Biochemist: The target is an SH3 domain-containing protein, with this sequence: MEYKVVKEYQDAPDSPIQVVTGEVLDFVEESDPKGDWANWVLCRGNNKQGWVPKQILDIDAGAVTVLEDYTAVEHSLKLGEQVVKIYELNGWIWCRKLDSSEQEAWAPLNHLVSI

The starting minibinder is: NNDDNTPAAEARRRRKRKAIIAVLRLLIRKLRRLGSTDPEVQELIRELQTTLAELEEVARAGPSNAAERDLRLFGEASRQIWAAIMIIFEAQQQ

Modelled complex:
Amino acid sequence: MEYKVVKEYQDAPDSPIQVVTGEVLDFVEESDPKGDWANWVLCRGNNKQGWVPKQILDIDAGAVTVLEDYTAVEHSLKLGEQVVKIYELNGWIWCRKLDSSEQEAWAPLNHLVSI
Amino acid sequence: NNDDNTPAAEARRRRKRKAIIAVLRLLIRKLRRLGSTDPEVQELIRELQTTLAELEEVARAGPSNAAERDLRLFGEASRQIWAAIMIIFEAQQQ
């Protein structure tokens, strides 16, 4: 399914968190369940920190265990760009731009419209 | 590729295989606890069990030229793990 960028997005982090299956990190906080992006958990590990989808975490006693490899890399989006959705999670899509390299990354759905 | 068969690469695959085995066991248990009669959930449990058994066989075979089997099984496991966590997460949101 293809989407068109209708709102610019330039807030991609410089050092997106990357985690692997079986990794244990500290639980810092959950995102606001009433916000635009519910079901994310702020995780902290060895010289890294970032938001990870709650679905891929087994949370117990202030620690999280990662159930699936995950990278938080995000696209920068300019108006009018088009992307192809690979899958959707918690208000974001993992996607590839149609007019550029094979880079896959996250894009926020509230900046996109389906076409 | 010779880098895929170095001792370091083998050790990384062994660690990942162990982690995936543990996650598959956990997810099978959680899925069974749901008590679902949905045929798609029952099929997923069977798929998870098959992948788990194959990974356990690779682990029992010891250090060998298993890189190709690991890559295939890791890919299958990843797809199955995603399906399982989505089902479990939806059930927890009830």
């Amino acid at each position: 399914m293809e989407y068109k960028v209708v709102k610019e997005y330039q807030d991609a982090p410089d050092s997106p968190i990357q985690v692997v299956t079986g990794e244990v990190l500290d639980f810092v906080e959950e995102s606001d369940p009433k916000g635009d992006w519910a079901n994310w958990v702020l995780c902290r590990g060895n010289n890294k920190q970032g938001w990870v989808p709650k679905q891929i975490l087994d949370i117990d006693a202030g620690a999280v265990t990662v159930l699936e490899d995950y990278t938080a890399v995000e696209h920068s989006l300019k108006l009018g760009e088009q992307v192809v959705k690979i899958y959707e999670l918690n208000g974001w899509i993992w996607c590839r731009k149609l007019d550029s390299s094979e880079q896959e990354a996250w894009a926020p759905l509230n900046h996109l419209v389906s076409i | 590729n010779n880098d895929d068969n170095t001792p370091a690469a083998e050790a990384r695959r062994r660690r990942k295989r162990k982690a995936i085995i543990a996650v598959l066991r956990l997810l099978i248990r959680k899925l069974r606890r749901l008590g679902s009669t949905d045929p798609e959930v029952q099929e997923l449990i069977r798929e998870l069990q098959t992948t788990l058994a194959e990974l356990e066989e690779v682990a029992r075979a010891g250090p060998s030229n298993a890189a190709e089997r690991d890559l295939r099984l890791f890919g299958e496991a990843s797809r199955q793990i995603w399906a399982a966590i989505m089902i479990i997460f939806e059930a927890q949101q009830q």

Structural biologist: Every structure and effect on binding here is a model's prediction, and none has been measured.

Biochemist: Could E47->Q with F89->W cost the binder some of its grip on the target?

Structural biologist: No, the predicted grip tightens, and this mutant becomes the running best. On binder helix 3, F89 lies against target N39 and Q55, and the larger tryptophan ring also reaches K54. That extra coverage probably explains the gain, since position 47, on helix 2, makes no lasting target contact either way.

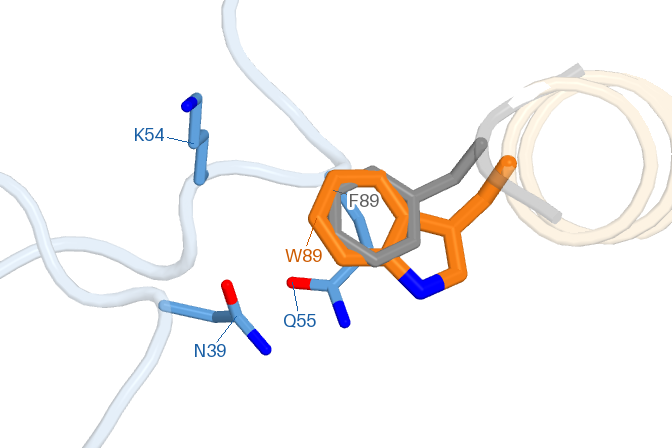
F89->W beside target N39, K54 and Q55, with the old side chain gray, the new one orange and target residues blue. Throughout, dashed lines are the polar contacts of just the one model drawn; the text goes by what most predictions agree on, which may be fewer bonds.

Biochemist: Is M86->S with W89->D harmful or helpful to the complex?

Structural biologist: Very harmful in the prediction, which no longer places the binder reliably. M86 rested against target Q55, beside the patch W89 covered. Two small polar side chains presumably cannot replace that buried surface.

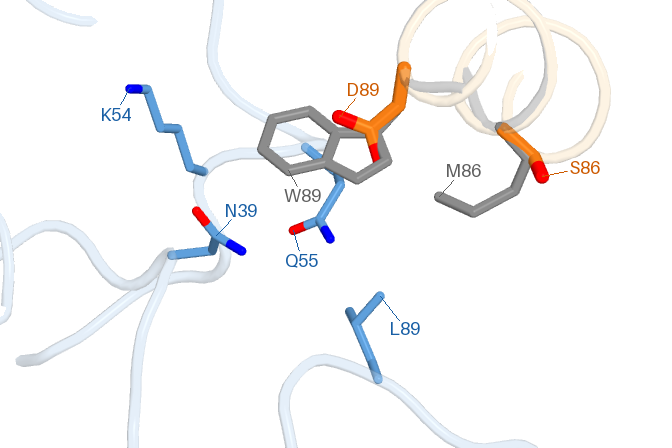
W89->D and M86->S, laid onto the earlier design's pose, near target N39, K54, Q55 and L89.

Biochemist: Do A19->G and L26->I make the association less stable?

Structural biologist: No, it is predicted to become more stable, so this is the new running best. Both sit on binder helix 1. Isoleucine keeps leucine's contact with target D58 and adds T65, while glycine only grazes target T21 and G22, where alanine rested on T21. The branched isoleucine may fit that strand surface better, though the substitutions aren't separated.

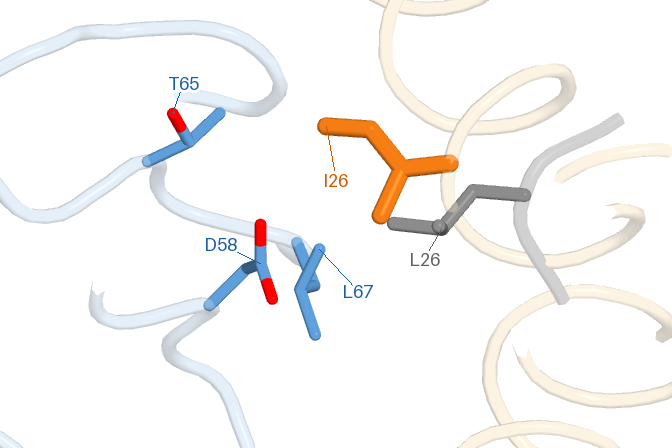
L26->I with target D58, T65 and L67.

Biochemist: Up, down or flat: binding after G19->L and S78->N?

Structural biologist: Sharply down, by prediction. Leucine presses against target G22, while asparagine on helix 3 loses serine's hydrogen bond to target E68. Binder W82 gains contact with E68, but binder K16 loses its salt bridge to target D69. Leucine may crowd a close approach, or the longer asparagine may fit poorly.

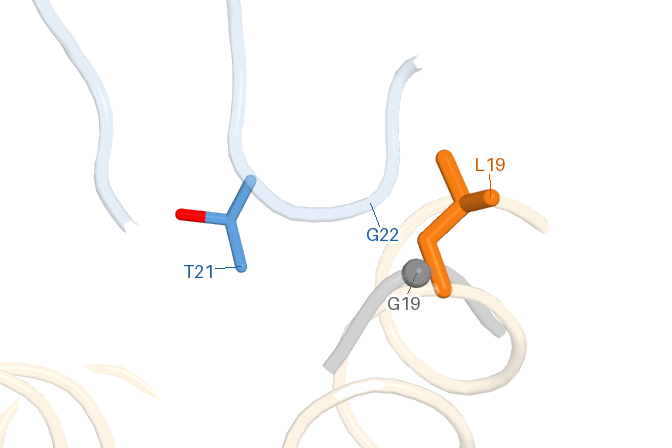
G19->L with target T21 and G22.

Biochemist: If L27->Q and K30->E were made, would binding suffer?

Structural biologist: No, it is expected to hold about steady, and the running best stands. Glutamine retains leucine's contact with target L67. Glutamate turns a salt bridge with target D58 into a meeting of like charges, but neighbouring binder R29 pairs with D58 instead, which may compensate. Binder I81 also settles against target E68 as S78 loses its hydrogen bond there.

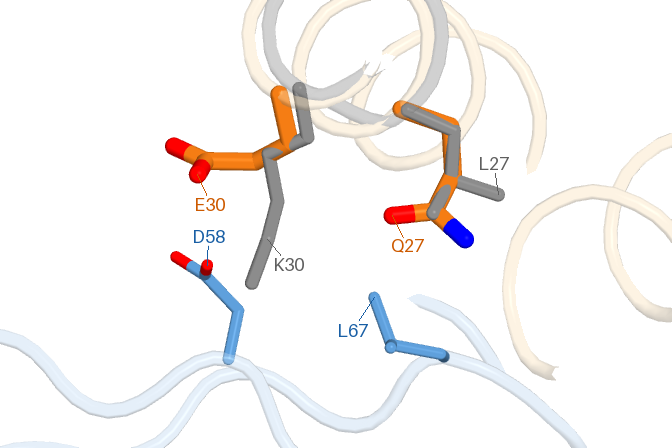
K30->E and L27->Q with target D58 and L67.

Biochemist: Might A11->E with I81->R loosen the binder's hold?

Structural biologist: No, the modelled hold tightens, making this the running best. I81, on helix 3, only brushed target L67 and E68. Arginine forms a salt bridge with E68, hydrogen bonds to the L67 backbone and to target T21, and lies along T21. Binder W82 also gains contact with E68, although the K16 bridge to target D69 goes. Position 11 stays off the interface, so the likely cause is arginine's long, charged reach into this polar site.

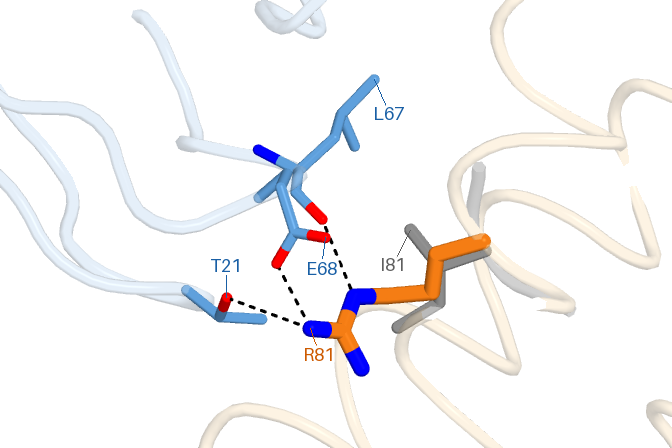
I81->R with target T21, L67 and E68.

Biochemist: Does W82->N with I85->F help or harm the complex?

Structural biologist: The prediction is severe harm, with no dependable placement of the binder. W82 covered target I56 and E68 and hydrogen bonded to E68, while I85 nestled against target Q55 and L67. Asparagine may leave a gap, and the rigid phenyl ring may not fit, but either could be responsible.

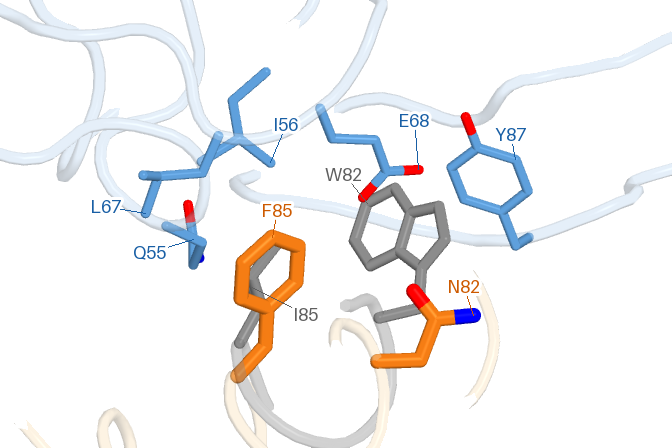
I85->F and W82->N near target Q55, I56, L67, E68 and Y87.

Biochemist: Is the association less stable with I26->A and L27->M?

Structural biologist: Yes, computed stability falls. Alanine is too short to reach target D58 and T65, and methionine only skims target L67, where leucine sat snugly. Thinner packing along helix 1 seems to outweigh the return of binder K16's bridge to target D69.

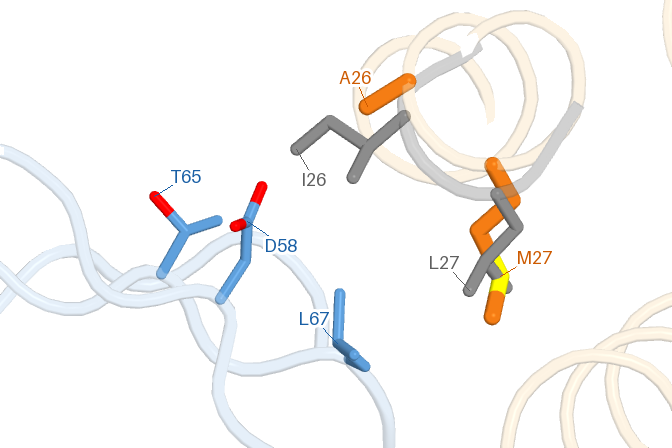
I26->A and L27->M with target D58, T65 and L67.

Biochemist: Which way does binding go after L27->V and W89->Q?

Structural biologist: Far down, in the model. The shorter valine hardly reaches target L67, and glutamine keeps target Q55 but gives up N39 and K54. Binder R81 also loses its packing against target T21, and binder I85 against L67. The K16 bridge returns, but apparently cannot offset so much lost surface.

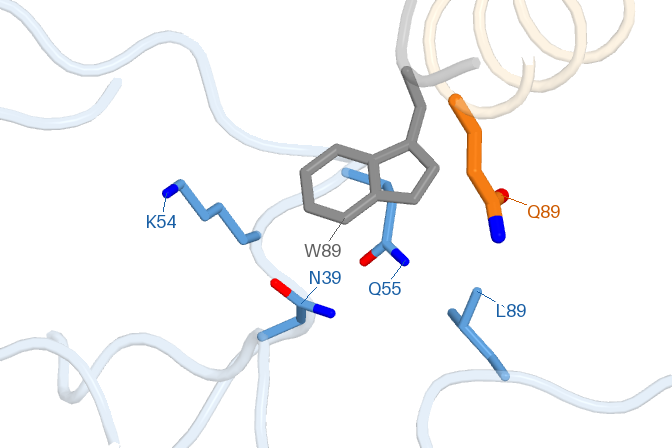
W89->Q with target N39, K54, Q55 and L89.

Biochemist: Would binding suffer with L27->Y and K30->M?

Structural biologist: Yes, predicted binding suffers greatly, and the binder's position becomes uncertain. Methionine cannot form lysine's salt bridge with target D58, and tyrosine puts a bulky ring where leucine met target L67. Losing K30 was tolerated earlier, so tyrosine is a suspect, though its partner substitution differs here.

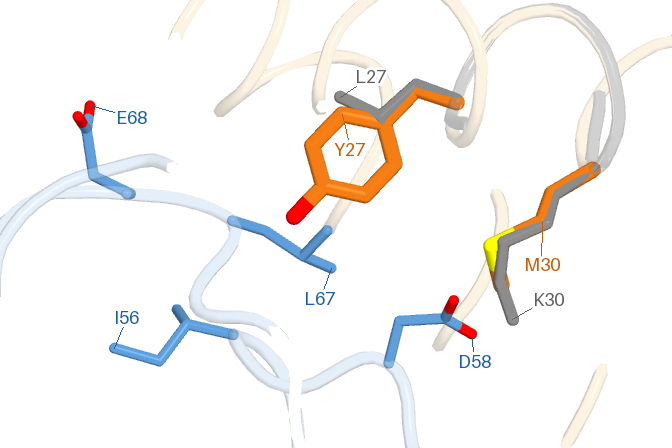
L27->Y and K30->M, laid onto the earlier design's pose, near target I56, D58, L67 and E68.

Biochemist: Could V23->Y with I85->H weaken the grip?

Structural biologist: Yes, the predicted grip weakens drastically, and no trustworthy arrangement emerges. V23, on helix 1, touched target T21 and L67, and I85 met L67 and Q55 from helix 3. Rings may be too bulky for these close quarters. Both mutants with a ring at 85 fare badly, but each carries another substitution.

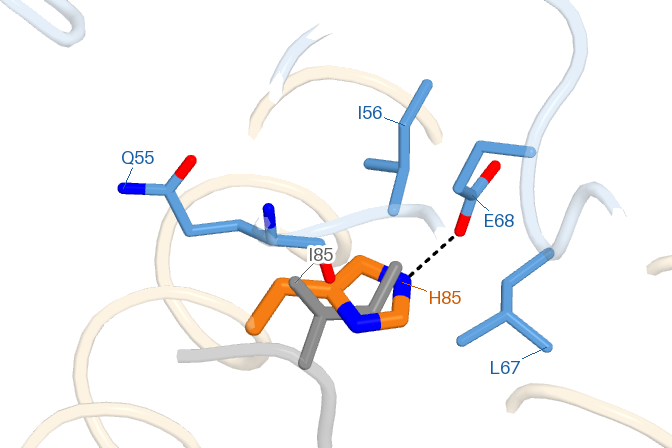
I85->H near target Q55, I56, L67 and E68.

Biochemist: Is R29->F with I85->M helpful or harmful?

Structural biologist: Neither; it is predicted to be roughly neutral and isn't carried forward. Position 29 has no persistent target contact before or after. Methionine keeps target L67 and exchanges Q55 for I56 and E68, suggesting that a flexible nonpolar chain can adapt here. Binder L27 slips off L67, while K16 regains target D69.

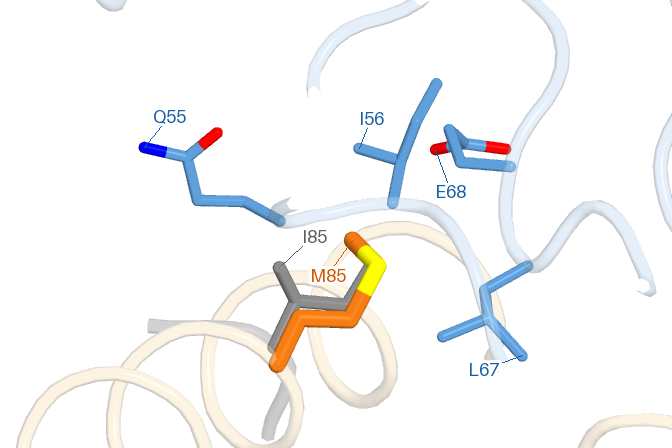
I85->M with target Q55, I56, L67 and E68.

Biochemist: Do G19->P and I26->Y destabilize the association?

Structural biologist: No, modelled stability is about the same, leaving the running best in place. Proline, like glycine, only grazes target T21 and G22. Tyrosine hydrogen bonds to target D58 and lies against it and L67, leaving T65. Those gains may be cancelled as binder K30 loses D58, L27 loses L67, and R81 loses its packing against T21.

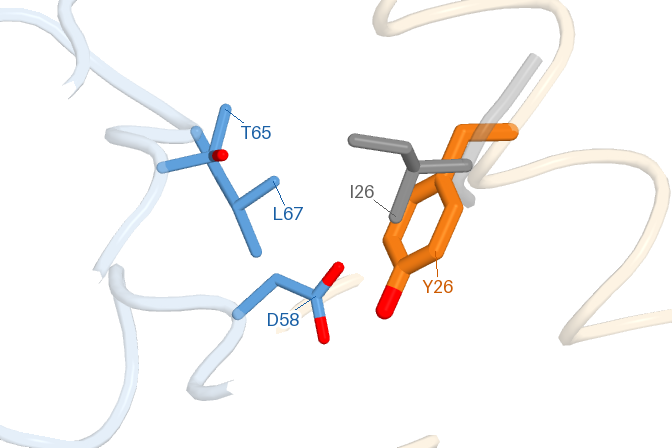
I26->Y with target D58, T65 and L67.

Biochemist: Up, down or flat with I26->T and R81->K?

Structural biologist: Down, as computed. Threonine loses target T65 and scarcely meets D58. Lysine preserves arginine's salt bridge to target E68 and its hydrogen bonds to T21 and the L67 backbone, but no longer lies along T21. Binder L27 also leaves L67. With those polar links intact, lost packing is the likelier cause.

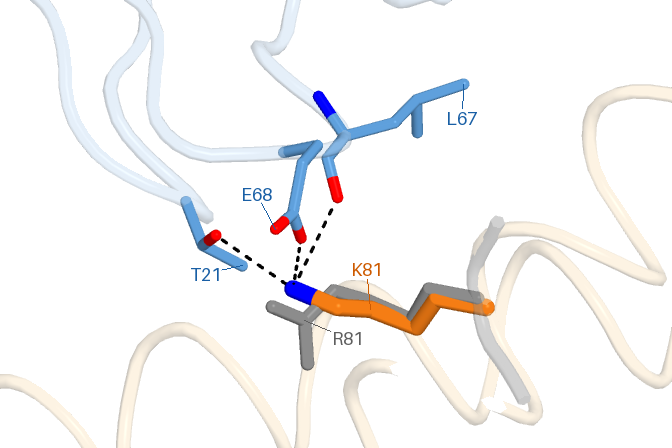
R81->K with target T21, L67 and E68.

Biochemist: If R81->Q and W89->Q were made, would binding suffer?

Structural biologist: Yes, it is expected to suffer heavily. Q81 hydrogen bonds to target T21, E68 and the L67 backbone, but being neutral it forms no salt bridge, and the packing against T21 goes. Q89 retains only target Q55. Binder L27 also loses target L67, and W82 loses I56. Hydrogen bonds alone seem unable to replace the missing charge and bulk.

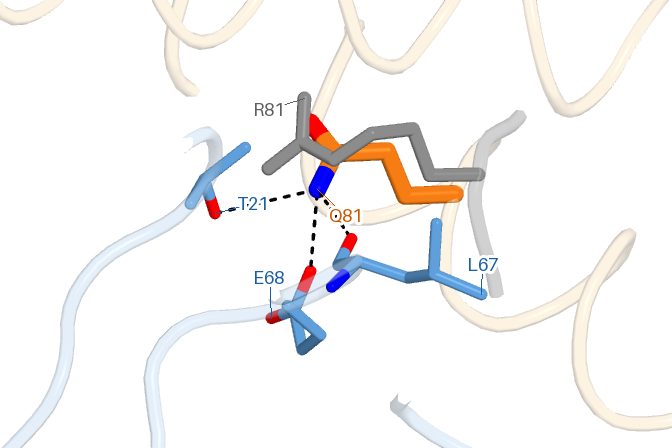
R81->Q with target T21, L67 and E68.

Biochemist: Could L27->F with W89->T cost the binder some grip?

Structural biologist: Yes, the predicted grip loosens greatly. Phenylalanine still meets target L67, but little threonine abandons the N39, K54 and Q55 patch, which is probably the larger loss. Binder R81's packing against target T21 and I85's against L67 also go, though K16 regains target D69.

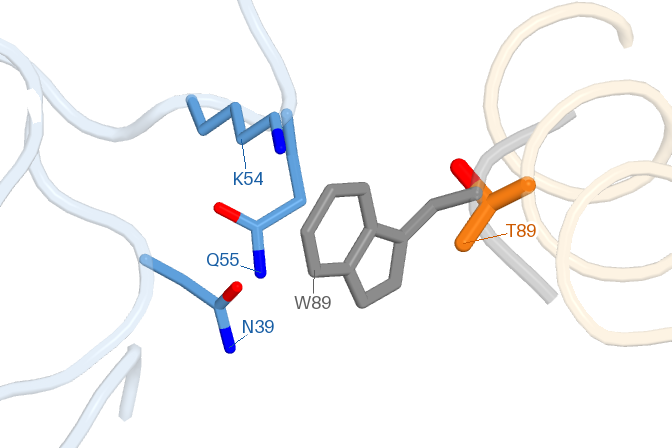
W89->T with target N39, K54 and Q55.

Biochemist: Is G19->Q with W89->Q harmful or helpful?

Structural biologist: Very harmful, according to the model. Q19 merely brushes target V20, T21 and G22, and Q89 again holds Q55 without N39 or K54. Every mutant that replaces W89 does far worse, whatever accompanies it, which points to the tryptophan's importance.

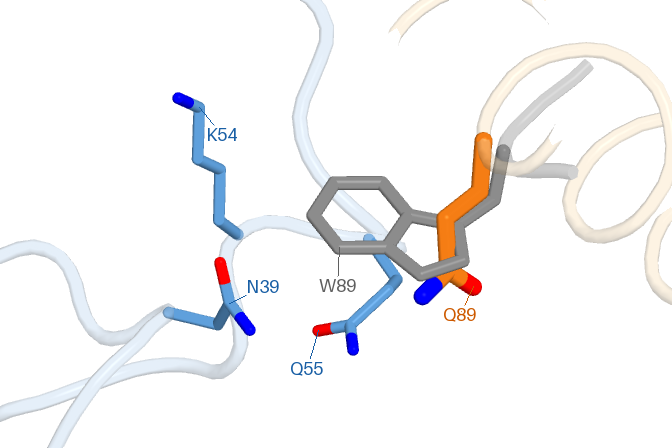
W89->Q with target N39, K54 and Q55.

Biochemist: Which design is best overall?

Structural biologist: The one carrying A11->E, A19->G, L26->I, E47->Q, I81->R and F89->W. It is predicted to bind far better than the start, with a confidently modelled interface: NNDDNTPAAEERRRRKRKGIIAVLRILIRKLRRLGSTDPEVQELIRQLQTTLAELEEVARAGPSNAAERDLRLFGEASRQRWAAIMIIWEAQQQ

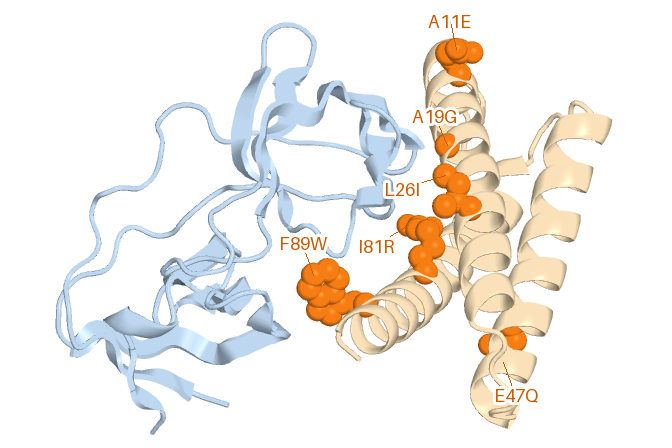
The whole final complex, with the target pale blue, the binder pale orange and side chains that differ from the start as orange spheres.

Biochemist: What does this target want from a binder?

Structural biologist: The predictions favor close packing from helices 1 and 3, supported by well-placed positive charge. On helix 3, they favor a broad tryptophan at 89 over target N39, K54 and Q55, and arginine at 81 linking target T21, L67 and E68. Binder W82 covers target I56 and E68, S78 hydrogen bonds to E68, and 85 suits isoleucine or methionine against L67.

On helix 1, they favor compact nonpolar V23 and L27 around target L67, a substantial side chain such as isoleucine at 26, and little bulk at 19. Binder K30 pairs with target D58 but seems replaceable, and K16's bridge to target D69 appears dispensable.

They disfavor smaller polar residues at 82 or 89, short side chains at 26, rings at 23 or 85, and tyrosine at 27. Because the substitutions come in pairs, these preferences are inferences, best supported at 89.